Substitutions in a nanobody designed against HicB

The site on HicB, a pilus biosynthesis protein from Lactobacillus, posed a problem of mixed chemistry. Its largely helical surface set acidic side chains and lysines beside isoleucines, methionines and phenylalanines, so a binder had to cover nonpolar surface without stranding charges away from water. All structures and binding calls reported here came from prediction, and none was measured.

The target sequence, possibly one domain of the protein, was: MKERIVTYSAIFKPIEDNVYFISFPDVKGAVTEGHGLKDAFEMAADALGIILFDEKKLPKMTDPAEIKIEEPGAFVALVSTDLTKSAANFEKM

The starting nanobody was: QLQLVESGGGLVQAGGSMRLSCAASRNIFSAVTGWHRQAPGKQRELVAKILRDITDYADSVKGRFTISRDNTKNTVYLQMNSLKVEDTAVYYCAAKYRGLSELYWGQGTQVTVSS

The two are predicted to dock like this:
């Protein structure tokens, strides 16, 4: 199977105790929530994949250093996902 | 943990319409979500599934049923029109995230179509 790994900057914003809202500045519509950091990164990868798996032209990634964080406790992290796996999930249902 | 709770089932006359709802306990944007049904004495079968804006339907319901979802409410809908007696079944909401091999299931809601 061919792997198609993409990486984008994600913003993790705390919205409740141990709950994060995740968005991707370069990937419109890739938003989700996570309960705890491990779950948050897994959910982020899933959201990224679901938006991009059928895109013909991938958006450019903004350098994480250029992303401004204004909210307390929010942070930027790089999130990778395998677009091939995102496409396969629909067929298995 | 993801919990799925179906609602909207009940009794309806043939030719009628009914809308099922499935409330999810957490964000389902990145999940494949859908509806299965099980009639008495039959195996559970896929009715409709949706991922983002991509939908797929069982042949027996095409043109009559419409799946949709509202990500702001974490809710999946099944609009059922032109109902037939053979649509009588327990309808189950299902969801699958990409990292999981198994589906999450709701408890089911009974739909009964009377002639």
């Amino acid at each position: 199977m061919k792997e198609r790994i993409v990486t984008y900057s994600a913003i993790f914003k705390p919205i409740e105790d141990n709950v994060y809202f995740i968005s991707f500045p370069d990937v419109k519509g890739a938003v989700t929530e996570g309960h705890g950091l491990k779950d948050a990164f897994e959910m982020a990868a899933d959201a990224l994949g679901i938006i991009l798996f059928d895109e013909k032209k991938l958006p450019k990634m903004t350098d994480p250093a250029e992303i401004k964080i204004e909210e307390p406790g929010a942070f930027v992290a790089l999130v990778s996902t395998d677009l091939t796996k995102s496409a396969a999930n629909f067929e298995k249902m | 943990q993801l919990q799925l709770v179906e609602s909207g089932g009940g009794l309806v006359q043939a030719g009628g319409s009914m809308r099922l709802s499935c409330a999810a306990s957490r964000n389902i944007f990145s999940a494949v979500t859908g509806w299965h049904r099980q009639a008495p004495g039959k195996q559970r079968e896929l009715v409709a599934k949706i991922l983002r804006d991509i939908t797929d339907y069982a042949d027996s319901v095409k043109g009559r049923f419409t799946i949709s979802r509202d990500n702001t409410k974490n809710t999946v809908y099944l609009q059922m029109n032109s109902l037939k007696v053979e649509d009588t079944a327990v309808y189950y909401c299902a969801a699958k995230y990409r990292g999981l091999s198994e589906l999450y299931w709701g408890q089911g809601t009974q739909v009964t179509v009377s002639s």

Residues were numbered sequentially along each chain, with no antibody numbering scheme. Each round made one substitution in the parent sequence, meaning the best design up to that point.

In round 1, the R52→G variant was predicted to bind more weakly than the parent sequence. Binder R52, in CDR2, had hydrogen-bonded to the backbone of target I50 and I51, packed against I51 and formed a salt bridge with target D54. With glycine, the complex could not be placed reliably. Losing those interactions was the likely cause, and arginine stayed.

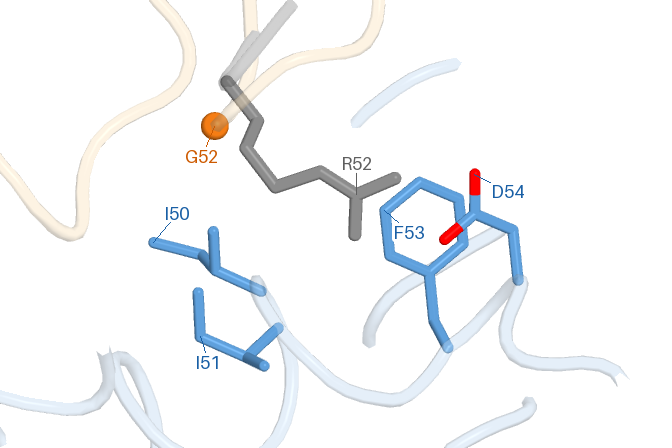
R52→G beside target I50, I51, F53 and D54, with the old side chain in gray, the new residue in orange and the target residues in blue. Only one of the repeated predictions is pictured each time, with dashes for its possible hydrogen bonds; some don't hold up in repeat predictions, and the text doesn't count them.

With R26→Y introduced in round 2, predicted affinity fell. Binder R26, in CDR1, had paired with target D39 and rested against target M43. The tyrosine variant gave no dependable binding geometry and was dropped. A neutral ring could in principle lie on a methionine but could not replace a salt bridge, which suggested that charge mattered here.

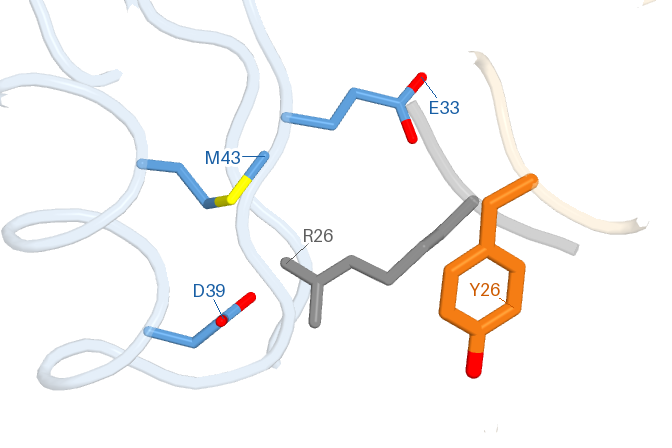
R26→Y with target E33, D39 and M43.

The call for R98→A in round 3 was that predicted binding went up. Binder R98, in CDR3, had made a salt bridge with target D46, a hydrogen bond to T81 and packing contacts with K85 and S86. Alanine instead touched target N89 and hydrogen-bonded to D46 through its backbone. Binder G99 added its own backbone bond to target D46, binder Y97 packed against that aspartate, and binder K96 gained a hydrogen bond to target N89, although binder I54 left target F53. Removing the long side chain apparently let the loop settle more favorably, even at the price of a salt bridge. A98 was carried forward.

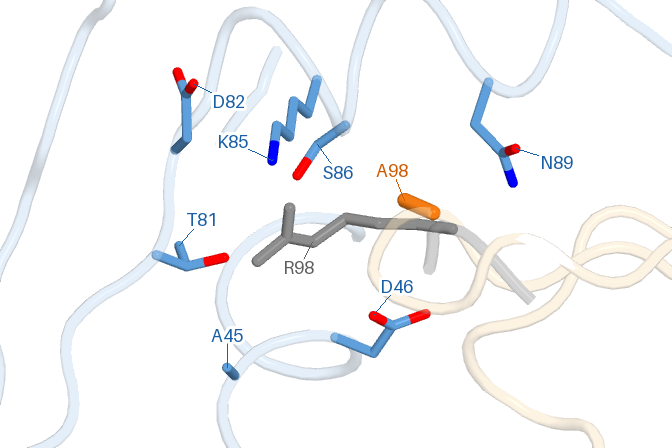
R98→A with target D46, T81, K85, S86 and N89.

Round 4 flagged S30→A as lowering predicted affinity. Binder S30, in CDR1, had lain against target D46, A47 and I50, and alanine kept only D46 and A47. Binder Y97 also lost target D46, while binder I54 recovered target F53. The missing I50 contact may have been the main cost in this background. Serine was retained.

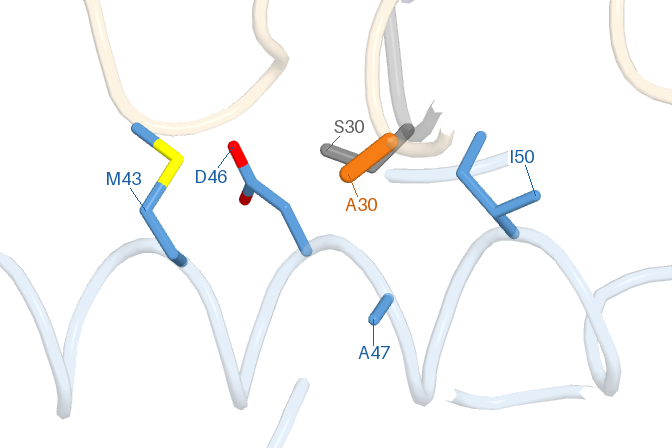
S30→A with target M43, D46, A47 and I50.

Against the parent sequence, now carrying A98, R52→G in round 5 was predicted to make a far poorer binder. The arginine had bonded to the backbone of target I50 and I51, packed against I50 and F53, and paired with D54. Glycine again left the docking uncertain, so the altered CDR3 seemed unable to compensate. The variant was discarded.

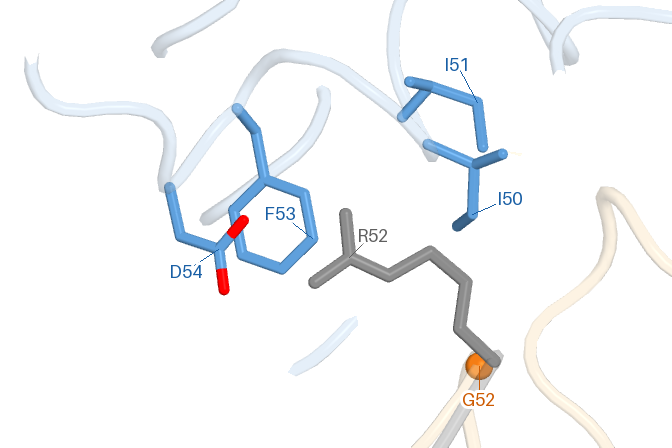
R52→G with target I50, I51, F53 and D54.

In round 6, G99→S left the modelled hold on the target tighter. Binder G99, in CDR3, had reached target D46 through its backbone alone. Serine kept that bond, added a side-chain hydrogen bond to D46 and touched target E42. Elsewhere, binder I54 and K96 picked up target F53 and K92, respectively, while binder S30 and Y97 lost target I50 and D46. A small hydroxyl donor suits a carboxylate, which plausibly explained the gain. S99 joined the parent sequence.

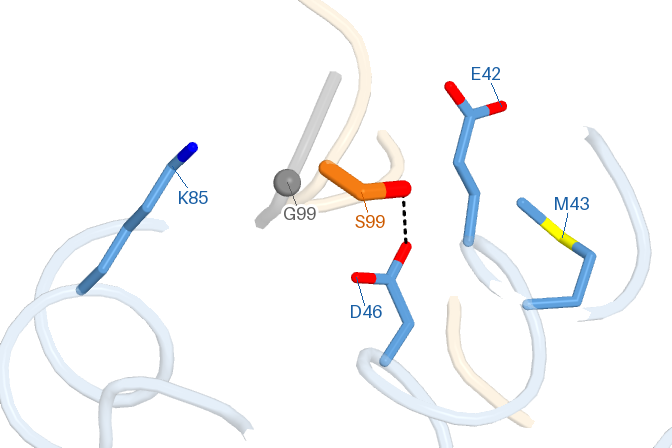
G99→S with target E42, M43, D46 and K85.

In the A98→F variant of round 7, computed binding was far weaker than in the parent sequence. Phenylalanine kept alanine's contacts and added packing against target D46, I50 and S86, plus a backbone bond to N89. However, binder V32 lost target N89, binder K96 lost its backbone bond to that residue, and binder D56 left target F90. The ring seemed to win contacts at its neighbors' expense, and alanine stayed.

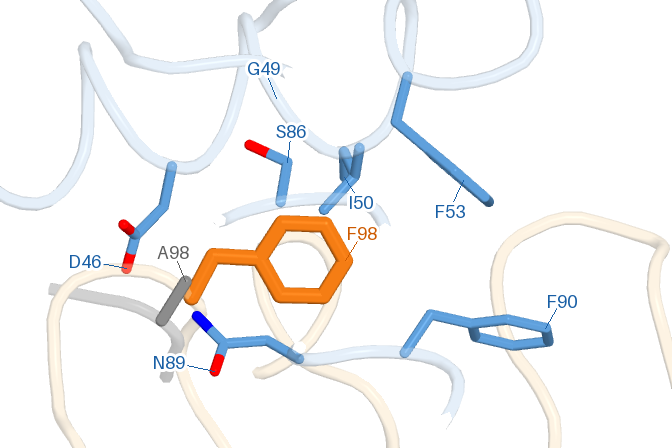
A98→F with target D46, I50, S86, N89 and F90.

With T55→M introduced in round 8, predicted affinity held roughly steady. Binder T55, in CDR2, had only grazed target F90, and methionine found no lasting partner. Binder K96 slipped off target K92 at little apparent cost. Position 55 looked peripheral, and the substitution was not kept.

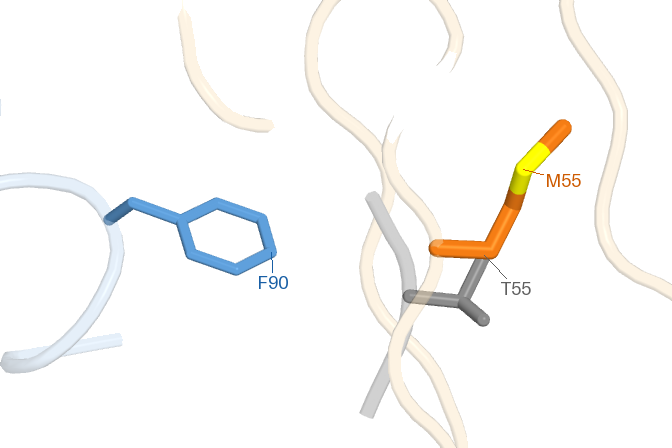
T55→M with target F90.

For A98→Y in round 9, the prediction was that binding went sharply down. Tyrosine retained the backbone bond to target D46 and the packing against N89, and also reached K85. Binder S99 gained a bond to the backbone of target E42, while binder K96 lost target K92. These contacts did not explain so large a drop. Still, arginine, phenylalanine and tyrosine had all fared worse than alanine, suggesting limited room, and A98 remained.

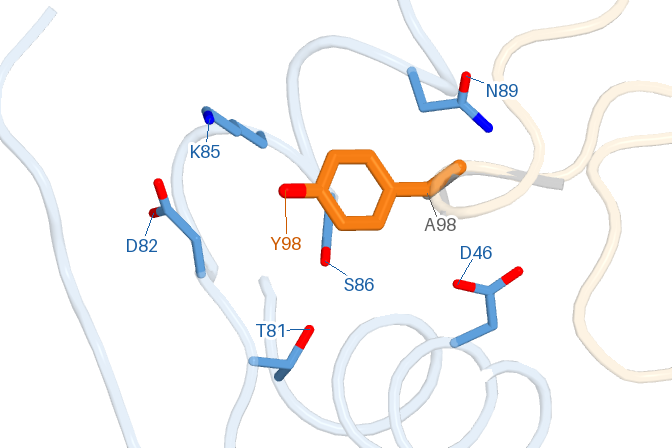
A98→Y with target D46, K85, S86 and N89.

Round 10 registered K96→Y as about flat in predicted affinity. Binder K96, in CDR3, had hydrogen-bonded to target N89 and packed against N89 and K92, whereas tyrosine kept only K92. Binder H36 and A94 gained target M93, binder K49 formed a salt bridge with target E91, and binder L51 lost target F53. The gains and losses may have cancelled, and the parent sequence stood.

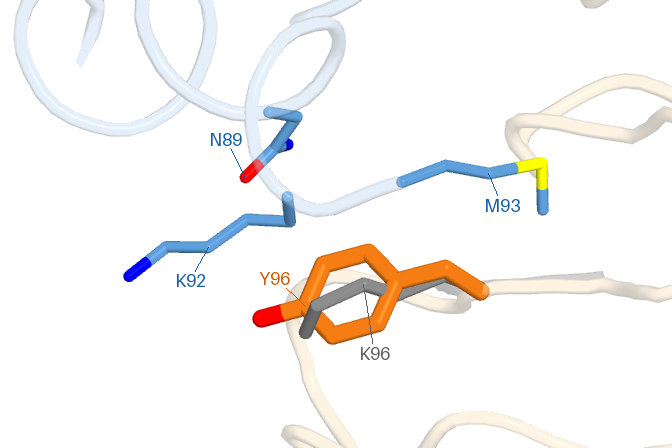
K96→Y with target N89, K92 and M93.

Relative to the parent sequence, R52→Y in round 11 was predicted to give a much poorer binder. Arginine had held target I50 by packing and a bond to its backbone, and target D54 by a salt bridge. No trustworthy arrangement emerged for tyrosine. Since both a large neutral residue and glycine had failed, the position probably needed arginine's charge and hydrogen-bond donors more than bulk. R52 was kept.

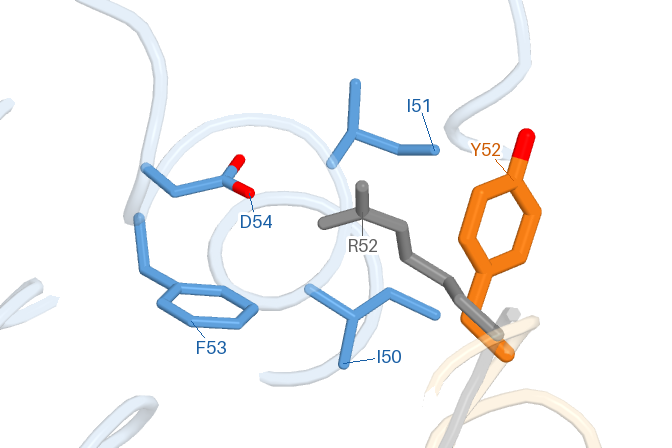
R52→Y with target I50, I51, F53 and D54.

In round 12, I54→L left the predicted hold about as it was. Both side chains at this CDR2 position lay against target F53 and F90, and no other contacts shifted. The aromatic patch appeared to accept either aliphatic shape. Isoleucine remained in the parent sequence.

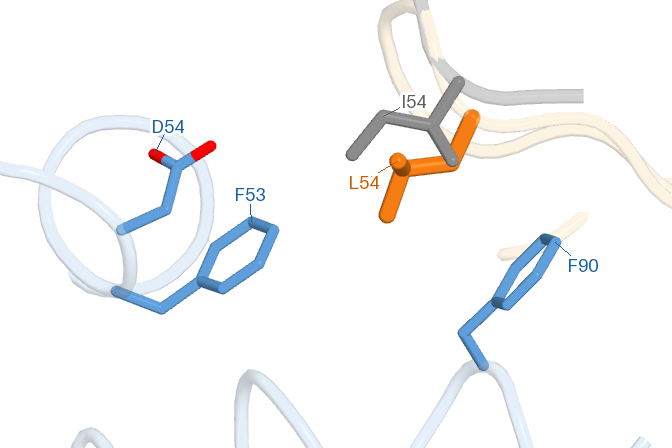
I54→L with target F53, D54 and F90.

In the L100→R variant of round 13, modelled binding was stronger than in the parent sequence. Binder L100, in CDR3, had rested on target M43, while arginine formed salt bridges with target D39 and E42. Binder R26 gained target H35, binder S30 hydrogen-bonded to target T32, and binder H36 met target M93. In exchange, S30 lost target A47, and binder K96 stopped packing against target N89 and K92. A positive charge facing an acidic stretch of helix was a plausible source of the benefit, and R100 was adopted.

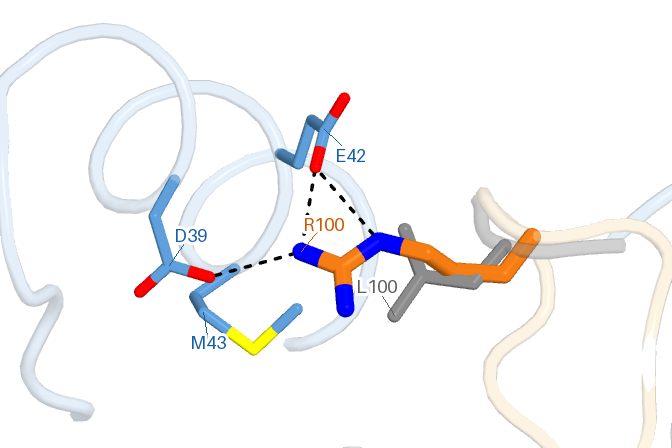
L100→R with target D39, E42 and M43.

With S30→A introduced again in round 14, predicted affinity rose. By then binder S30 was bonded to target T32 and packed only against D46. Alanine gave up the hydrogen bond but regained target A47. Binder R26 and K49 gained bonds to the backbone of target E33 and E91, respectively, and binder R52 packed against target I50. Unlike in round 4, serine had no I50 contact to lose, so the intervening CDR3 substitutions may have changed what this position needed. The alanine was carried forward.

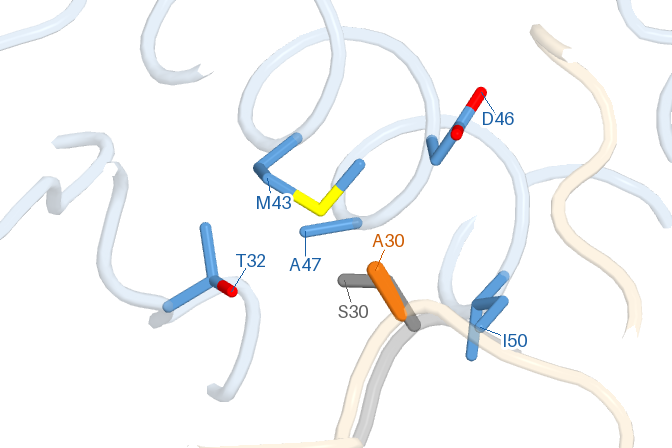
S30→A with target T32, D46, A47 and I50.

The call for L51→A in round 15 was a rise in computed binding. Binder L51, in CDR2, had covered target I50, F53 and F90, and alanine touched only F90. Binder R52 gained a salt bridge with target E55, binder F29 reached target A30, and the binder's own A30 met target M43. Binder D56 lost target F90, and binder K96 lost a hydrogen bond to target N89. The smaller residue perhaps let CDR1 and CDR2 seat better. A51 entered the parent sequence.

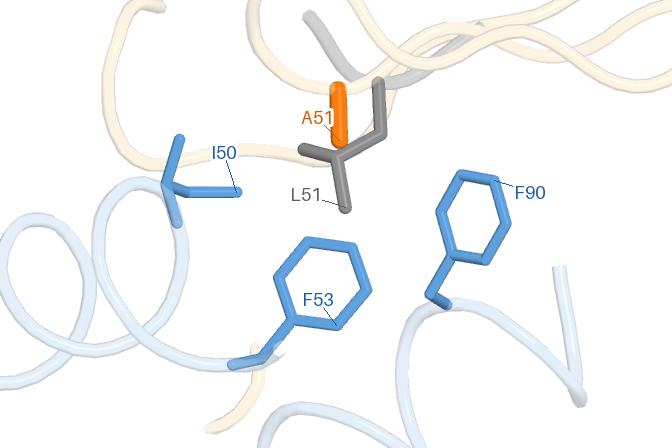
L51→A with target I50, F53 and F90.

Round 16 flagged V32→Y with a large fall in predicted affinity. Binder V32, in CDR1, had packed against target F90 and M93. Tyrosine kept both, added target I50, F53 and N89, and bonded to the backbone of S86. However, binder H36 and A94 came off target M93, and binder K96 exchanged its backbone bond to target N89 for a side-chain one. The ring may have propped that part of the interface apart, and valine stayed.

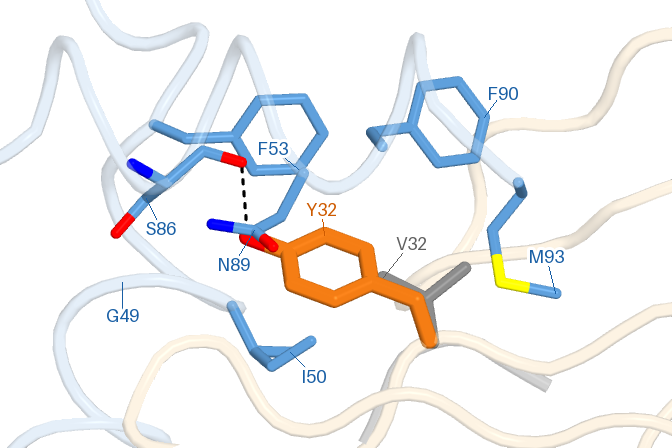
V32→Y with target I50, F53, S86, N89, F90 and M93.

Against the parent sequence, R100→F in round 17 was predicted to leave binding essentially unchanged. Phenylalanine traded the salt bridges with target D39 and E42 for packing against E42 and M43, and binder L46 gained target M93. Nonpolar contact apparently made up for the lost ion pairs, so charge was not the only workable option here. Arginine was retained.

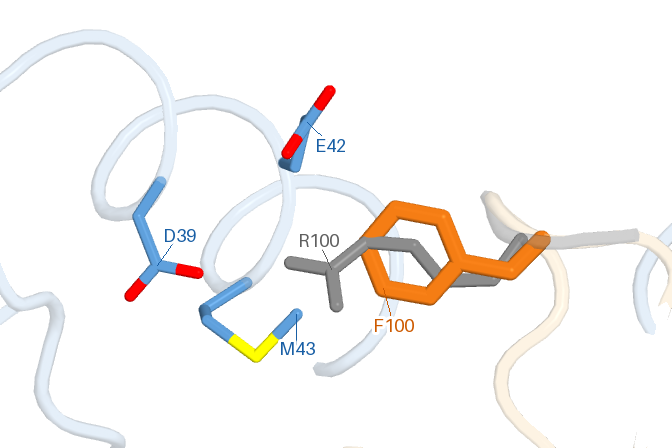
R100→F with target D39, E42 and M43.

The best design overall carried S30→A/L51→A/R98→A/G99→S/L100→R. It was predicted to bind far better than the starting nanobody, with a confidently modelled interface. Its sequence was: QLQLVESGGGLVQAGGSMRLSCAASRNIFAAVTGWHRQAPGKQRELVAKIARDITDYADSVKGRFTISRDNTKNTVYLQMNSLKVEDTAVYYCAAKYASRSELYWGQGTQVTVSS

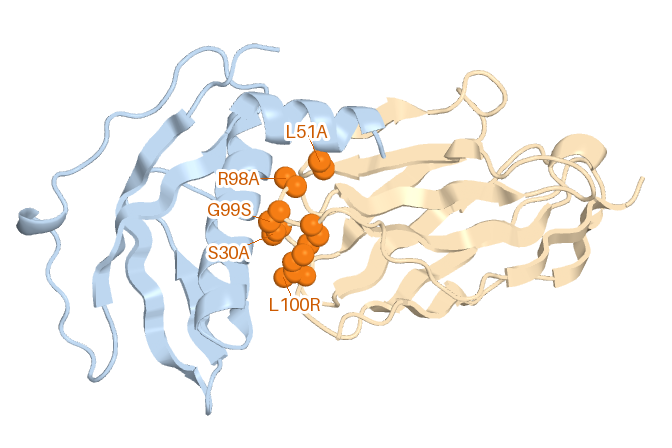
The whole final complex, with the target in pale blue, the binder in pale orange and the side chains that differ from the start as orange spheres.

Taken together, the predictions favored arginines facing the acidic parts of the site. Binder R52 engaged target D54, E55 and the backbone of I50 and I51, binder R26 paired with target D39, and every replacement tried at either position fared worse. At binder position 100, arginine facing target D39 and E42 outperformed leucine, though phenylalanine did about as well as arginine. Target D46 was best served by the backbone and hydroxyl of binder S99.

The nonpolar part of the modelled interface rested on binder F29 against target A47, I50 and I51, binder V32 and K49 against target F90 and M93, and isoleucine or leucine at binder position 54 against target F53 and F90. F29 and K49 were never varied, so their importance was inferred from contacts alone. Binder positions 55 and 96 tolerated the one substitution tried at each.

The predictions also favored alanine at binder positions 51 and 98, and at 30 once S99 and R100 were present. They argued against giving up R26 or R52 and against aromatic rings at binder positions 32 and 98, where extra local contacts came with much weaker expected binding.